# Side-chain preferences of a minibinder against a PAS domain protein

The target was a PAS domain-containing protein from Alphaproteobacteria. Its site combined a hydrophobic patch, flanked by helices, with polar and charged residues on nearby strands and loops.

Target sequence: MKTAIFPVTKADILNPSLKNLFMLWDEKKAGNRYPNRKDFSFADFRPWLGFLIICSVNHETQEIYPDLVGTQVVAWDGEDMTHKIMHPTRPSNFPTKILQPFYATLENGQPMMAVHTKPDIGGKLERLILPCAADDNLIDKMISAILPNPPMADFLKTNSLLHLMS

Starting design, an 89-residue helical minibinder: KSLEDYLKMLDELLEEAKKELENVPIPDALPYLKEIVVFFIGMVRETIRDLKGEEAEKEMKELVEEAKEFVEKVVKVAIELYKKSLASQ

Folding the sequences together gives this model.
């Protein structure tokens, strides 16, 4: 499996679902360098349920905590990374190919794409990583989605399920 | 209780919720309901990690109780979807 990691703008993102996530992030940014994670709601993320990672960042230790990991992410990454701490120099149970894009986002301070090419299945996994900050200079959260290329059908989305919960 | 204790409680809640949902025969909706539970518990985990100060433990406890109530609501929704599927036969 080959992995390429690079910065992206909206125009660089061809997958419509990932482009829409970038556009949501850009809208929440509201002219600041980064959006505040607290300005996103559950309803904002509904189109990407199952495909998300949301991480917290500890700047004192350089640790990254994957607090929210969708079940489809687990299926593609090969293990549930919830509670597993990313660290730049300590051994972890994370595959290096998964850890590197998150640290590249912290180091570059801008949206990043990681493309994982899987020769044995002839496909790609595209991972968009979007930084968030409670202030402009200190990234404290990252929002990420991973989707296959070519696209698969989305999970069931229905307003009736949401009405039953409300 | 510590942050790690509350994180463990959330993990146990999530696993129990998955087991309860698997017992409801709604194969079309079940993956979606599981993702909603995963998402909500993940948001609670994220939130309790951010809590600081002398009120933090009290707030963590309240958020974990809200997560339990939310899981109960999702299981009720699953049961109602099953009942609707029987009524449409």
């Amino acid at each position: 499996m080959k992995t390429a990691i690079f910065p992206v703008t909206k125009a660089d993102i061809l997958n419509p679902s990932l482009k829409n996530l970038f556009m949501l992030w850009d809208e929440k940014k509201a002219g600041n360098r980064y959006p505040n994670r607290k300005d996103f709601s559950f309803a904002d993320f509904r189109p990407w349920l199952g495909f998300l990672i949301i991480c917290s960042v500890n700047h004192e230790t350089q640790e990254i905590y994957p607090d929210l990991v969708g079940t489809q992410v687990v299926a593609w990454d090969g293990e549930d990374m919830t509670h597993k701490i990313m660290h730049p120099t300590r051994p972890s149970n994370f595959p290096t190919k998964i850890l590197q894009p998150f640290y590249a986002t912290l180091e570059n301070g801008q949206p990043m794409m990681a493309v994982h090419t899987k020769p044995d299945i002839g496909g790609k996994l595209e991972r968009l990583i979007l930084p968030c900050a409670a202030d402009d200079n200190l990234i404290d959260k990252m929002i990420s989605a991973i989707l296959p290329n070519p696209p698969m059908a989305d999970f069931l989305k229905t307003n009736s399920l949401l009405h039953l919960m409300s | 209780k510590s942050l790690e204790d509350y994180l463990k409680m959330l993990d146990e809640l999530l696993e129990e919720a998955k087991k309860e949902l698997e017992n409801v025969p709604i194969p079309d909706a079940l993956p979606y309901l599981k993702e909603i539970v995963v998402f909500f518990i993940g948001m609670v985990r994220e939130t309790i990690r951010d809590l600081k100060g002398e009120e933090a433990e009290k707030e963590m406890k309240e958020l974990v109780e809200e997560a339990k109530e939310f899981v109960e609501k999702v299981v009720k929704v699953a049961i109602e979807l099953y009942k609707k599927s029987l009524a449409s036969q």

All structures were computed, and every outcome is a prediction from a modelled interface, not a measurement. The binder met the site mainly through its second helix. Each trial mutated the template, meaning the best design so far, and was compared with it.

## The aromatic positions and their neighbours

Trial 1 introduced Y32F/K73E. Binder Tyr32 had rested against target Leu49 and Leu161, while Lys73, on the third helix, had no lasting contact. Predicted affinity increased, and the variant became the template. Phe32 retained only Leu49. Shedding a hydroxyl may suit this nonpolar patch, but the charge reversal could equally have contributed.

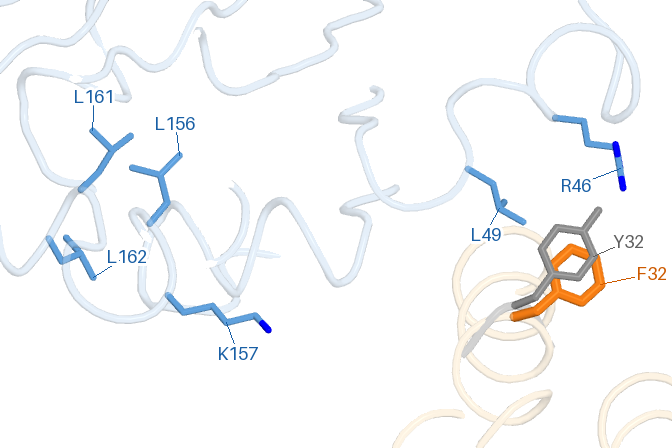
Y32F near target Leu49, Leu161 and Leu162, with the old side chain gray, the new one orange and target residues blue. Throughout, dashed lines are the polar contacts of just the one model drawn; a bond that most other predictions lack is treated as absent in the text.

Trial 2 applied F32W/E46D, replacing the ring beside target Leu49 and a glutamate that touched target Asp67 and formed salt bridges with Arg37 and Lys141. The design ranked better and was carried forward. Trp32 had no steady contact, whereas Asp46 kept both bridges and added a backbone hydrogen bond with Lys141. That bond may have helped, despite the like charge of Asp67 nearby.

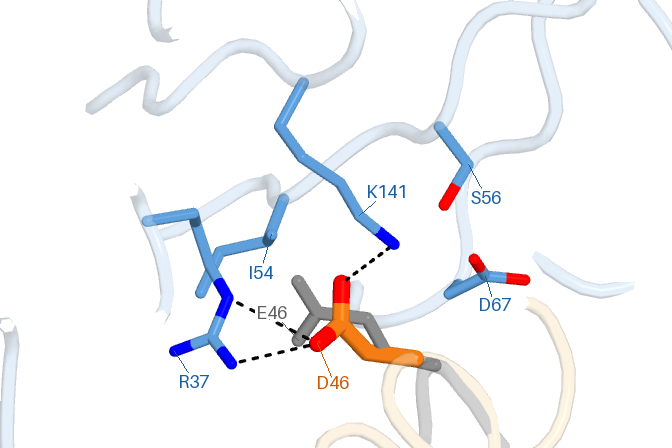
E46D with target Arg37, Asp67 and Lys141.

In trial 3, F39W/R49G altered binder Phe39, nestled among target Phe42, Phe45, Leu49, Leu52 and Leu68, and Arg49, which lay against target Tyr65 and paired with Asp67. By the model, binding became far less likely. Trp39 lost Phe45 and Leu52, and Gly49 reached nothing. Poorer packing, the missing salt bridge and glycine's weak helix propensity were all plausible causes.

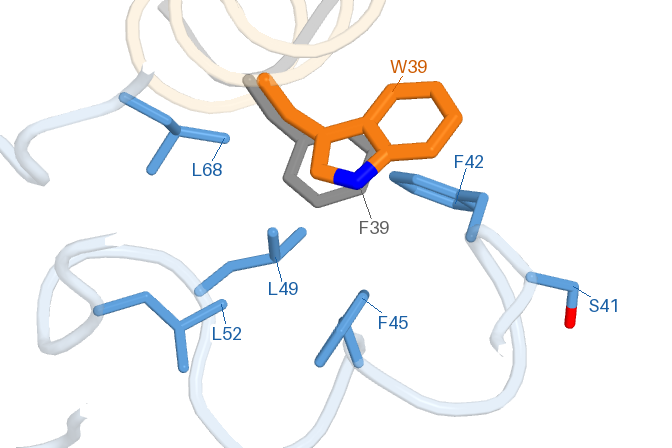
F39W among target Phe42, Phe45, Leu49, Leu52 and Leu68.

## The polar contacts along the second helix

Trial 4 combined E15K/D46N/D50K. Binder Glu15 had no stable contact, Asp46 bridged to target Arg37 and Lys141, and Asp50 touched Lys38 and paired with Lys141. Predicted affinity decreased sharply. The variant could not be placed reliably, probably because one acid facing this basic patch had been neutralised and the other reversed.

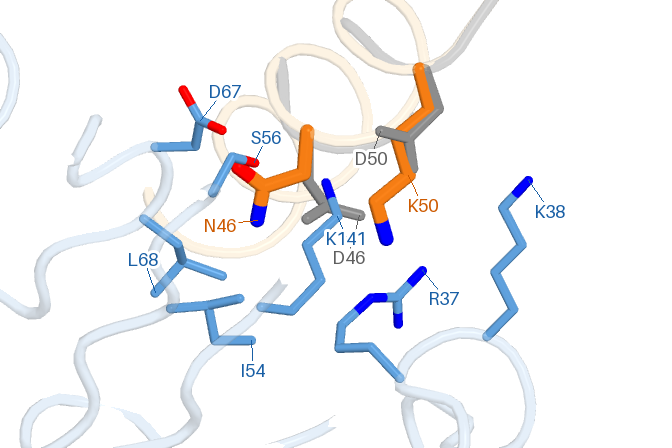
D46N/D50K, overlaid on the template's pose, near target Arg37, Lys38 and Lys141.

F39Y/D50W, in trial 5, changed the binder's ring in the hydrophobic patch and its acid beside target Lys38 and Lys141. The pair was predicted to diminish binding greatly, and the binder's position became uncertain. A bulky, uncharged tryptophan cannot replace a salt bridge, although this trial could not separate its effect from the tyrosine's.

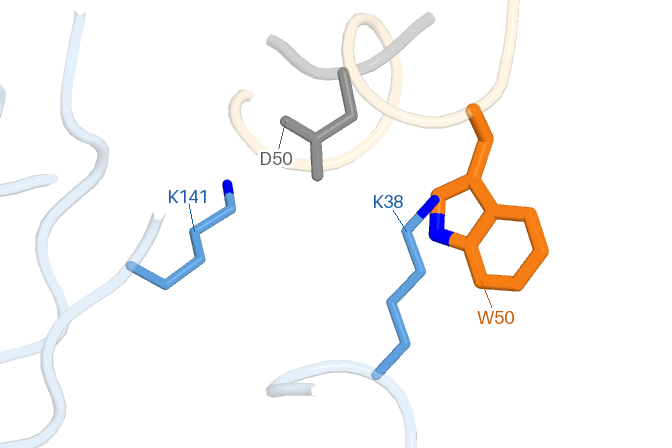
D50W beside target Lys38 and Lys141, superposed on the template's pose.

Trial 6 made E35Y/D50L. Binder Glu35 had lain against target Gly50 and hydrogen-bonded to Thr71, including its backbone, while Asp50 paired with Lys141. The variant ranked far worse. No dependable binding mode emerged, perhaps because both polar anchors had been removed together.

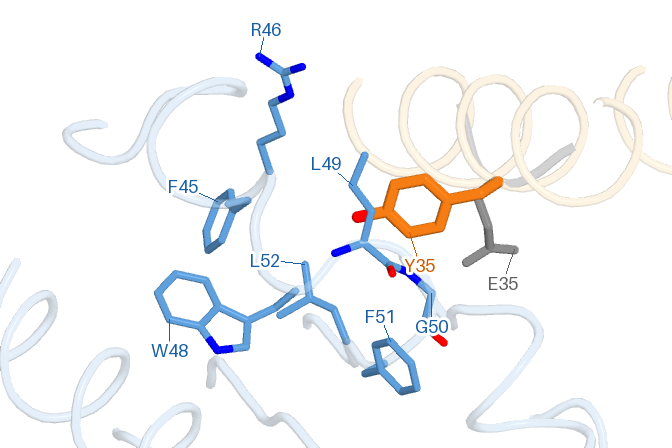
E35Y laid onto the template's pose, near target Leu49, Gly50 and Phe51.

## Position 46 and the third helix

Trial 7 tested D46E/E73K/V77A. Of these binder residues, only Asp46 had steady partners, target Arg37 and Lys141. Predicted affinity decreased. Glu46 kept both salt bridges but lacked the backbone hydrogen bond, and binder Met43 lost target Leu68. The third-helix mutations made no contacts, though they may have acted through charge or helix packing.

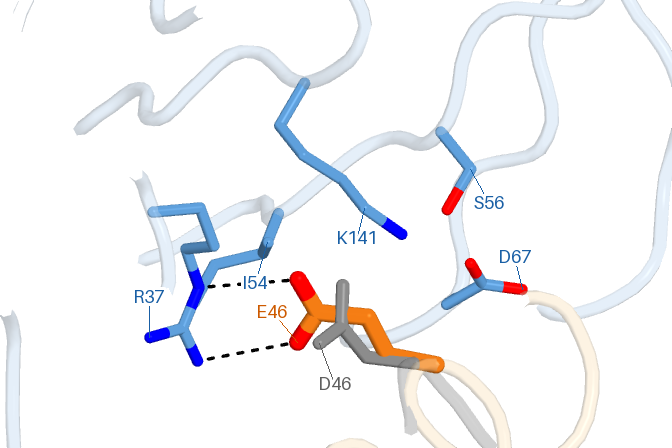
D46E with target Arg37, Asp67 and Lys141.

Trial 8 paired the same exchange at the basic patch with a mutation of binder Glu62, which had no regular partner, giving D46E/E62K. The model judged this design less likely to bind. The backbone bond and the Met43 contact again disappeared. As in trial 7, however, a glutamate had also become lysine, so Glu46 alone could not be blamed.

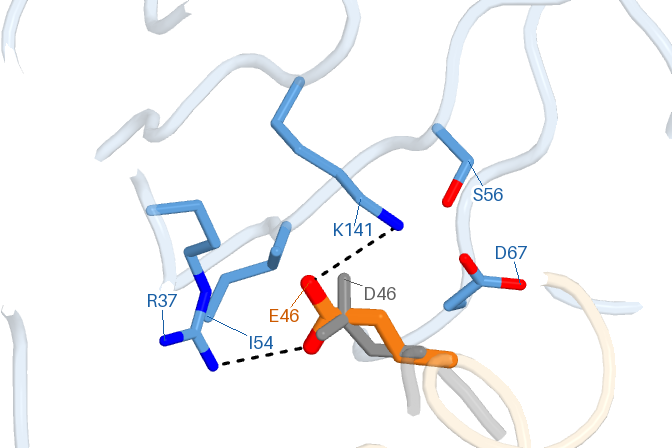
D46E shown against target Arg37, Ile54, Asp67 and Lys141.

## The surface around target Asp67 and Leu68

In trial 9, G42S/R49N replaced binder Gly42, which grazed target Asp67 and Leu68, and Arg49, the salt-bridge partner of Asp67. Predicted affinity fell steeply, and the model settled on no trustworthy arrangement. Asparagine is short and neutral, so it could not supply the ion pair, and serine may have crowded a close approach.

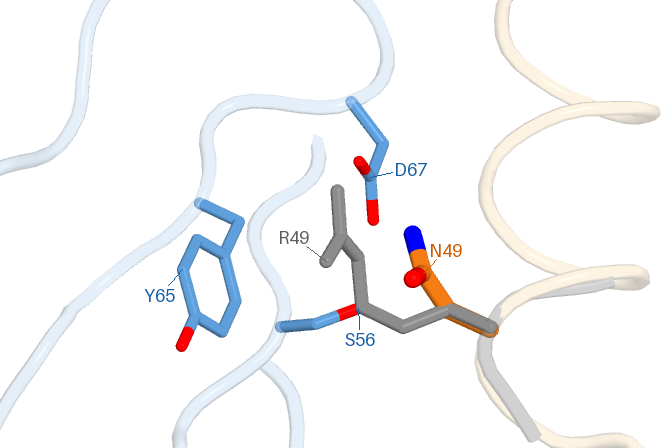
R49N mapped onto the template's pose, with target Ser56, Tyr65 and Asp67.

Trial 10 introduced V38Q/G42A. Binder Val38 had only brushed the target from Leu68 to Thr71, and Gly42 lay just against Asp67 and Leu68. The design ranked much worse. The binder shifted, Gln38 found no partner, and binder Arg45 lost its hydrogen bond to the backbone of target Asp67. This suggested that the helix had little room here for larger side chains.

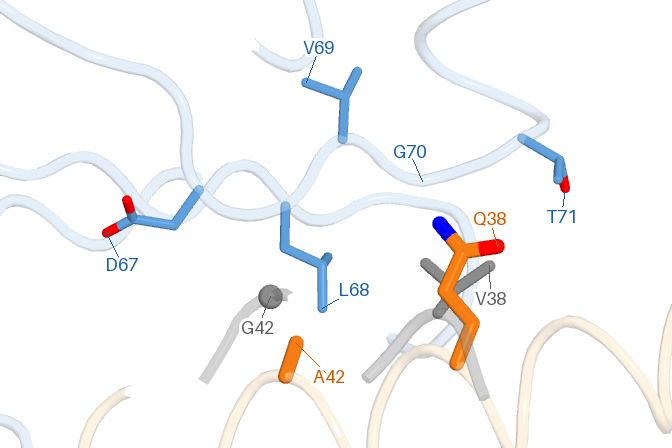
V38Q/G42A along target Asp67 to Thr71.

Trial 11 made D11S/D46L/R49K. Binder Asp11 had skimmed target His83, Asp46 had bridged to Arg37 and Lys141, and Arg49 had paired with Asp67. These mutations were predicted to diminish binding. In a shifted pose, Ser11 lost contact, while Lys49 kept the Asp67 bridge and hydrogen-bonded to target Ser56. Leu46 touched the basic residues and Ile54 but could form no salt bridges, the likeliest cost.

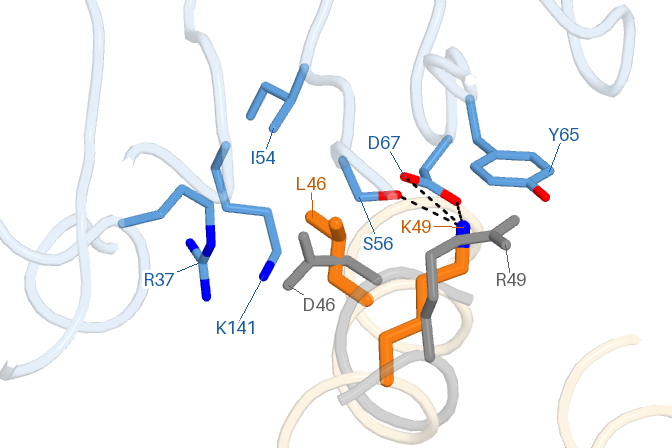
D46L/R49K with target Arg37, Ile54, Ser56, Asp67 and Lys141.

## The hydrophobic patch and its rim

Trial 12 combined W32F/I41K/D46E. Binder Trp32 and Ile41 had no persistent contacts, and Asp46 engaged target Arg37 and Lys141. The combination was predicted to boost binding and became the template. Phe32 now packed against target Leu49, Leu161, Leu162 and Met165, Glu46 kept both bridges, and binder Ile36 and Phe40 reached target Phe42. This sequence differed from that of trial 1 only by I41K, which therefore accounted for the gain over that design. Lys41 had no steady target contact, so its effect was presumably indirect.

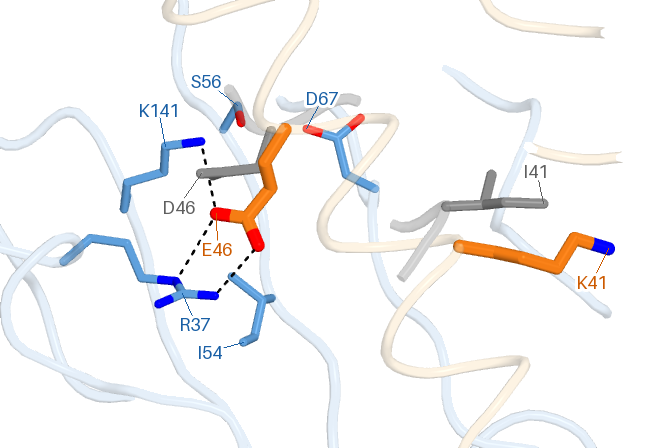
D46E/I41K, with target Arg37, Asp67 and Lys141 drawn.

F39Y/L81F followed in trial 13, altering the binder's central ring and Leu81, which touched target Leu164. Predicted affinity was essentially unchanged, and the template was retained. Tyr39 kept the phenylalanine's partners except Leu52, while Phe81 lost contact. Tyrosine thus appeared tolerable, pointing to D50W as the larger problem in trial 5.

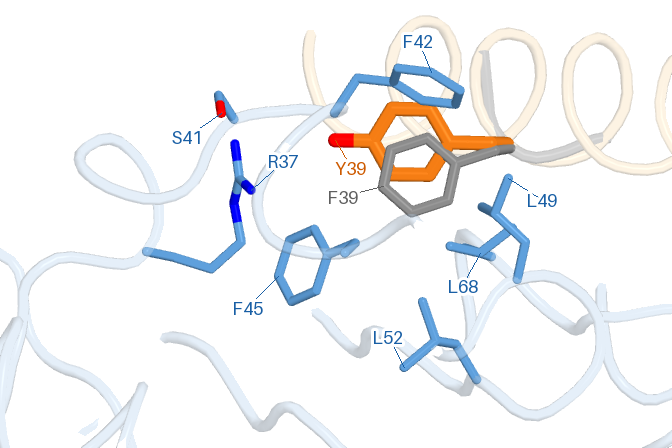
F39Y among target Phe42, Phe45, Leu49, Leu52 and Leu68.

Trial 14 applied F39I/R49E/L81I to the binder residues facing the hydrophobic patch, target Asp67 and target Leu164, respectively. Binding became much less likely in the model. Ile39 lost only Leu52 and Ile81 kept Leu164, but Glu49 put a negative charge beside Asp67. Exchanging attraction for repulsion was probably the main penalty.

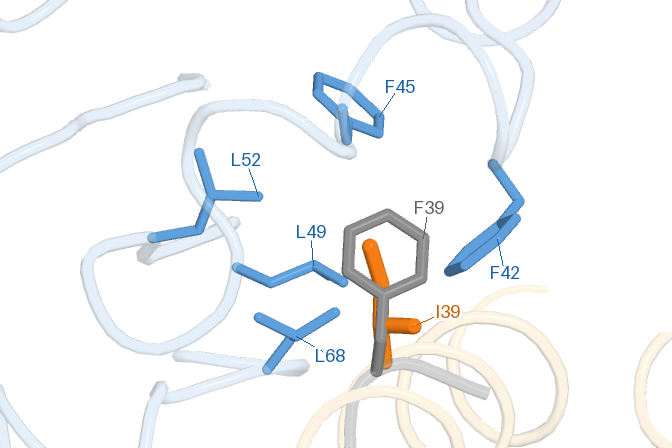
F39I with target Phe42, Phe45, Leu49, Leu52 and Leu68.

In trial 15, E35L/F40L replaced binder Glu35, hydrogen-bonded to target Thr71, and Phe40, which leaned on target Phe42. The variant ranked worse. Both leucines still touched those partners, but Leu35 could not hydrogen-bond and no longer reached target Leu49 or Gly50, which may explain the decline.

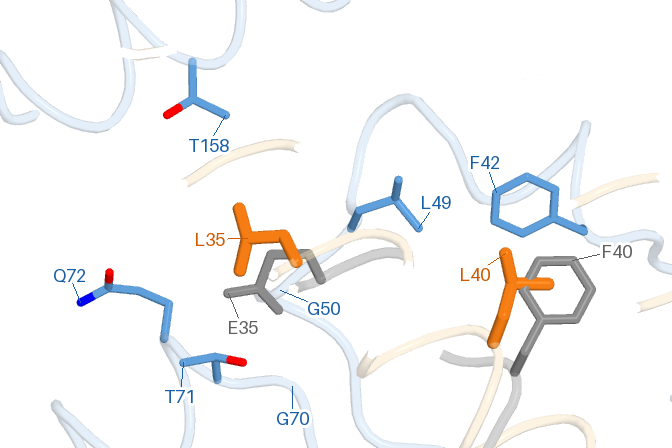
E35L/F40L near target Phe42, Gly50 and Thr71.

Trial 16 made E35D/R49K, at the binder's links to target Thr71 and Asp67. The ranking held about level, and the template stayed. Asp35 kept a hydrogen bond to Thr71, though not to its backbone, and Lys49 preserved the Tyr65 contact and Asp67 bridge. Conserving the charges apparently sufficed.

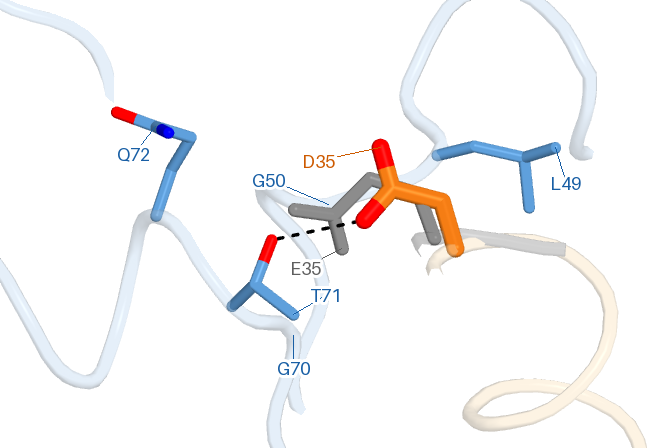
E35D beside target Leu49, Gly50 and Thr71.

## What the target wanted

The best design came from trial 12 and differed from the start by Y32F/I41K/K73E. It ranked far better than the starting design, with a confidently modelled interface.

Final sequence: KSLEDYLKMLDELLEEAKKELENVPIPDALPFLKEIVVFFKGMVRETIRDLKGEEAEKEMKELVEEAKEFVEEVVKVAIELYKKSLASQ

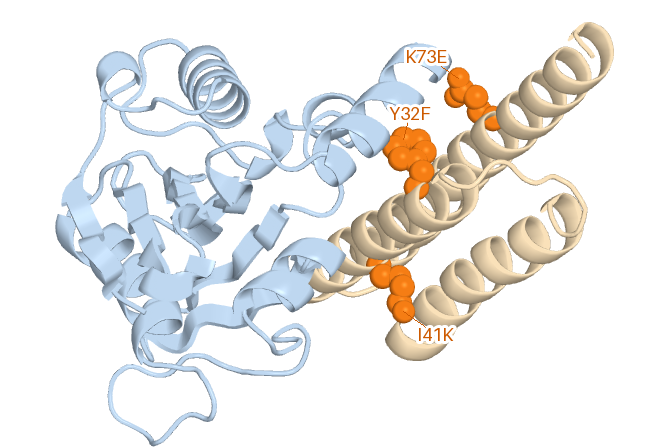
The final complex, with the target pale blue, the binder pale orange and side chains differing from the start as orange spheres.

The predictions favoured a hydrophobic centre on the binder's second helix. Phe39, for which tyrosine seemed acceptable, filled the patch around target Phe42, Phe45 and Leu68. Phe32 covered target Leu49 and the helix bearing Leu161 and Met165, while Ile36 and Phe40 adjoined target Phe42. Lysine was preferred to isoleucine at 41, despite lacking steady contact.

Around that centre, the model favoured matched polar groups: an acid at 35 for target Thr71, acids at 46 and 50 for the Arg37 and Lys141 patch, and arginine or lysine at 49 for Asp67, whose backbone bonded to binder Arg45. Every variant that removed the charge at 35, 46, 49 or 50, or enlarged Gly42, ranked worse. Those mutations always came with others, but the predictions argued for avoiding them.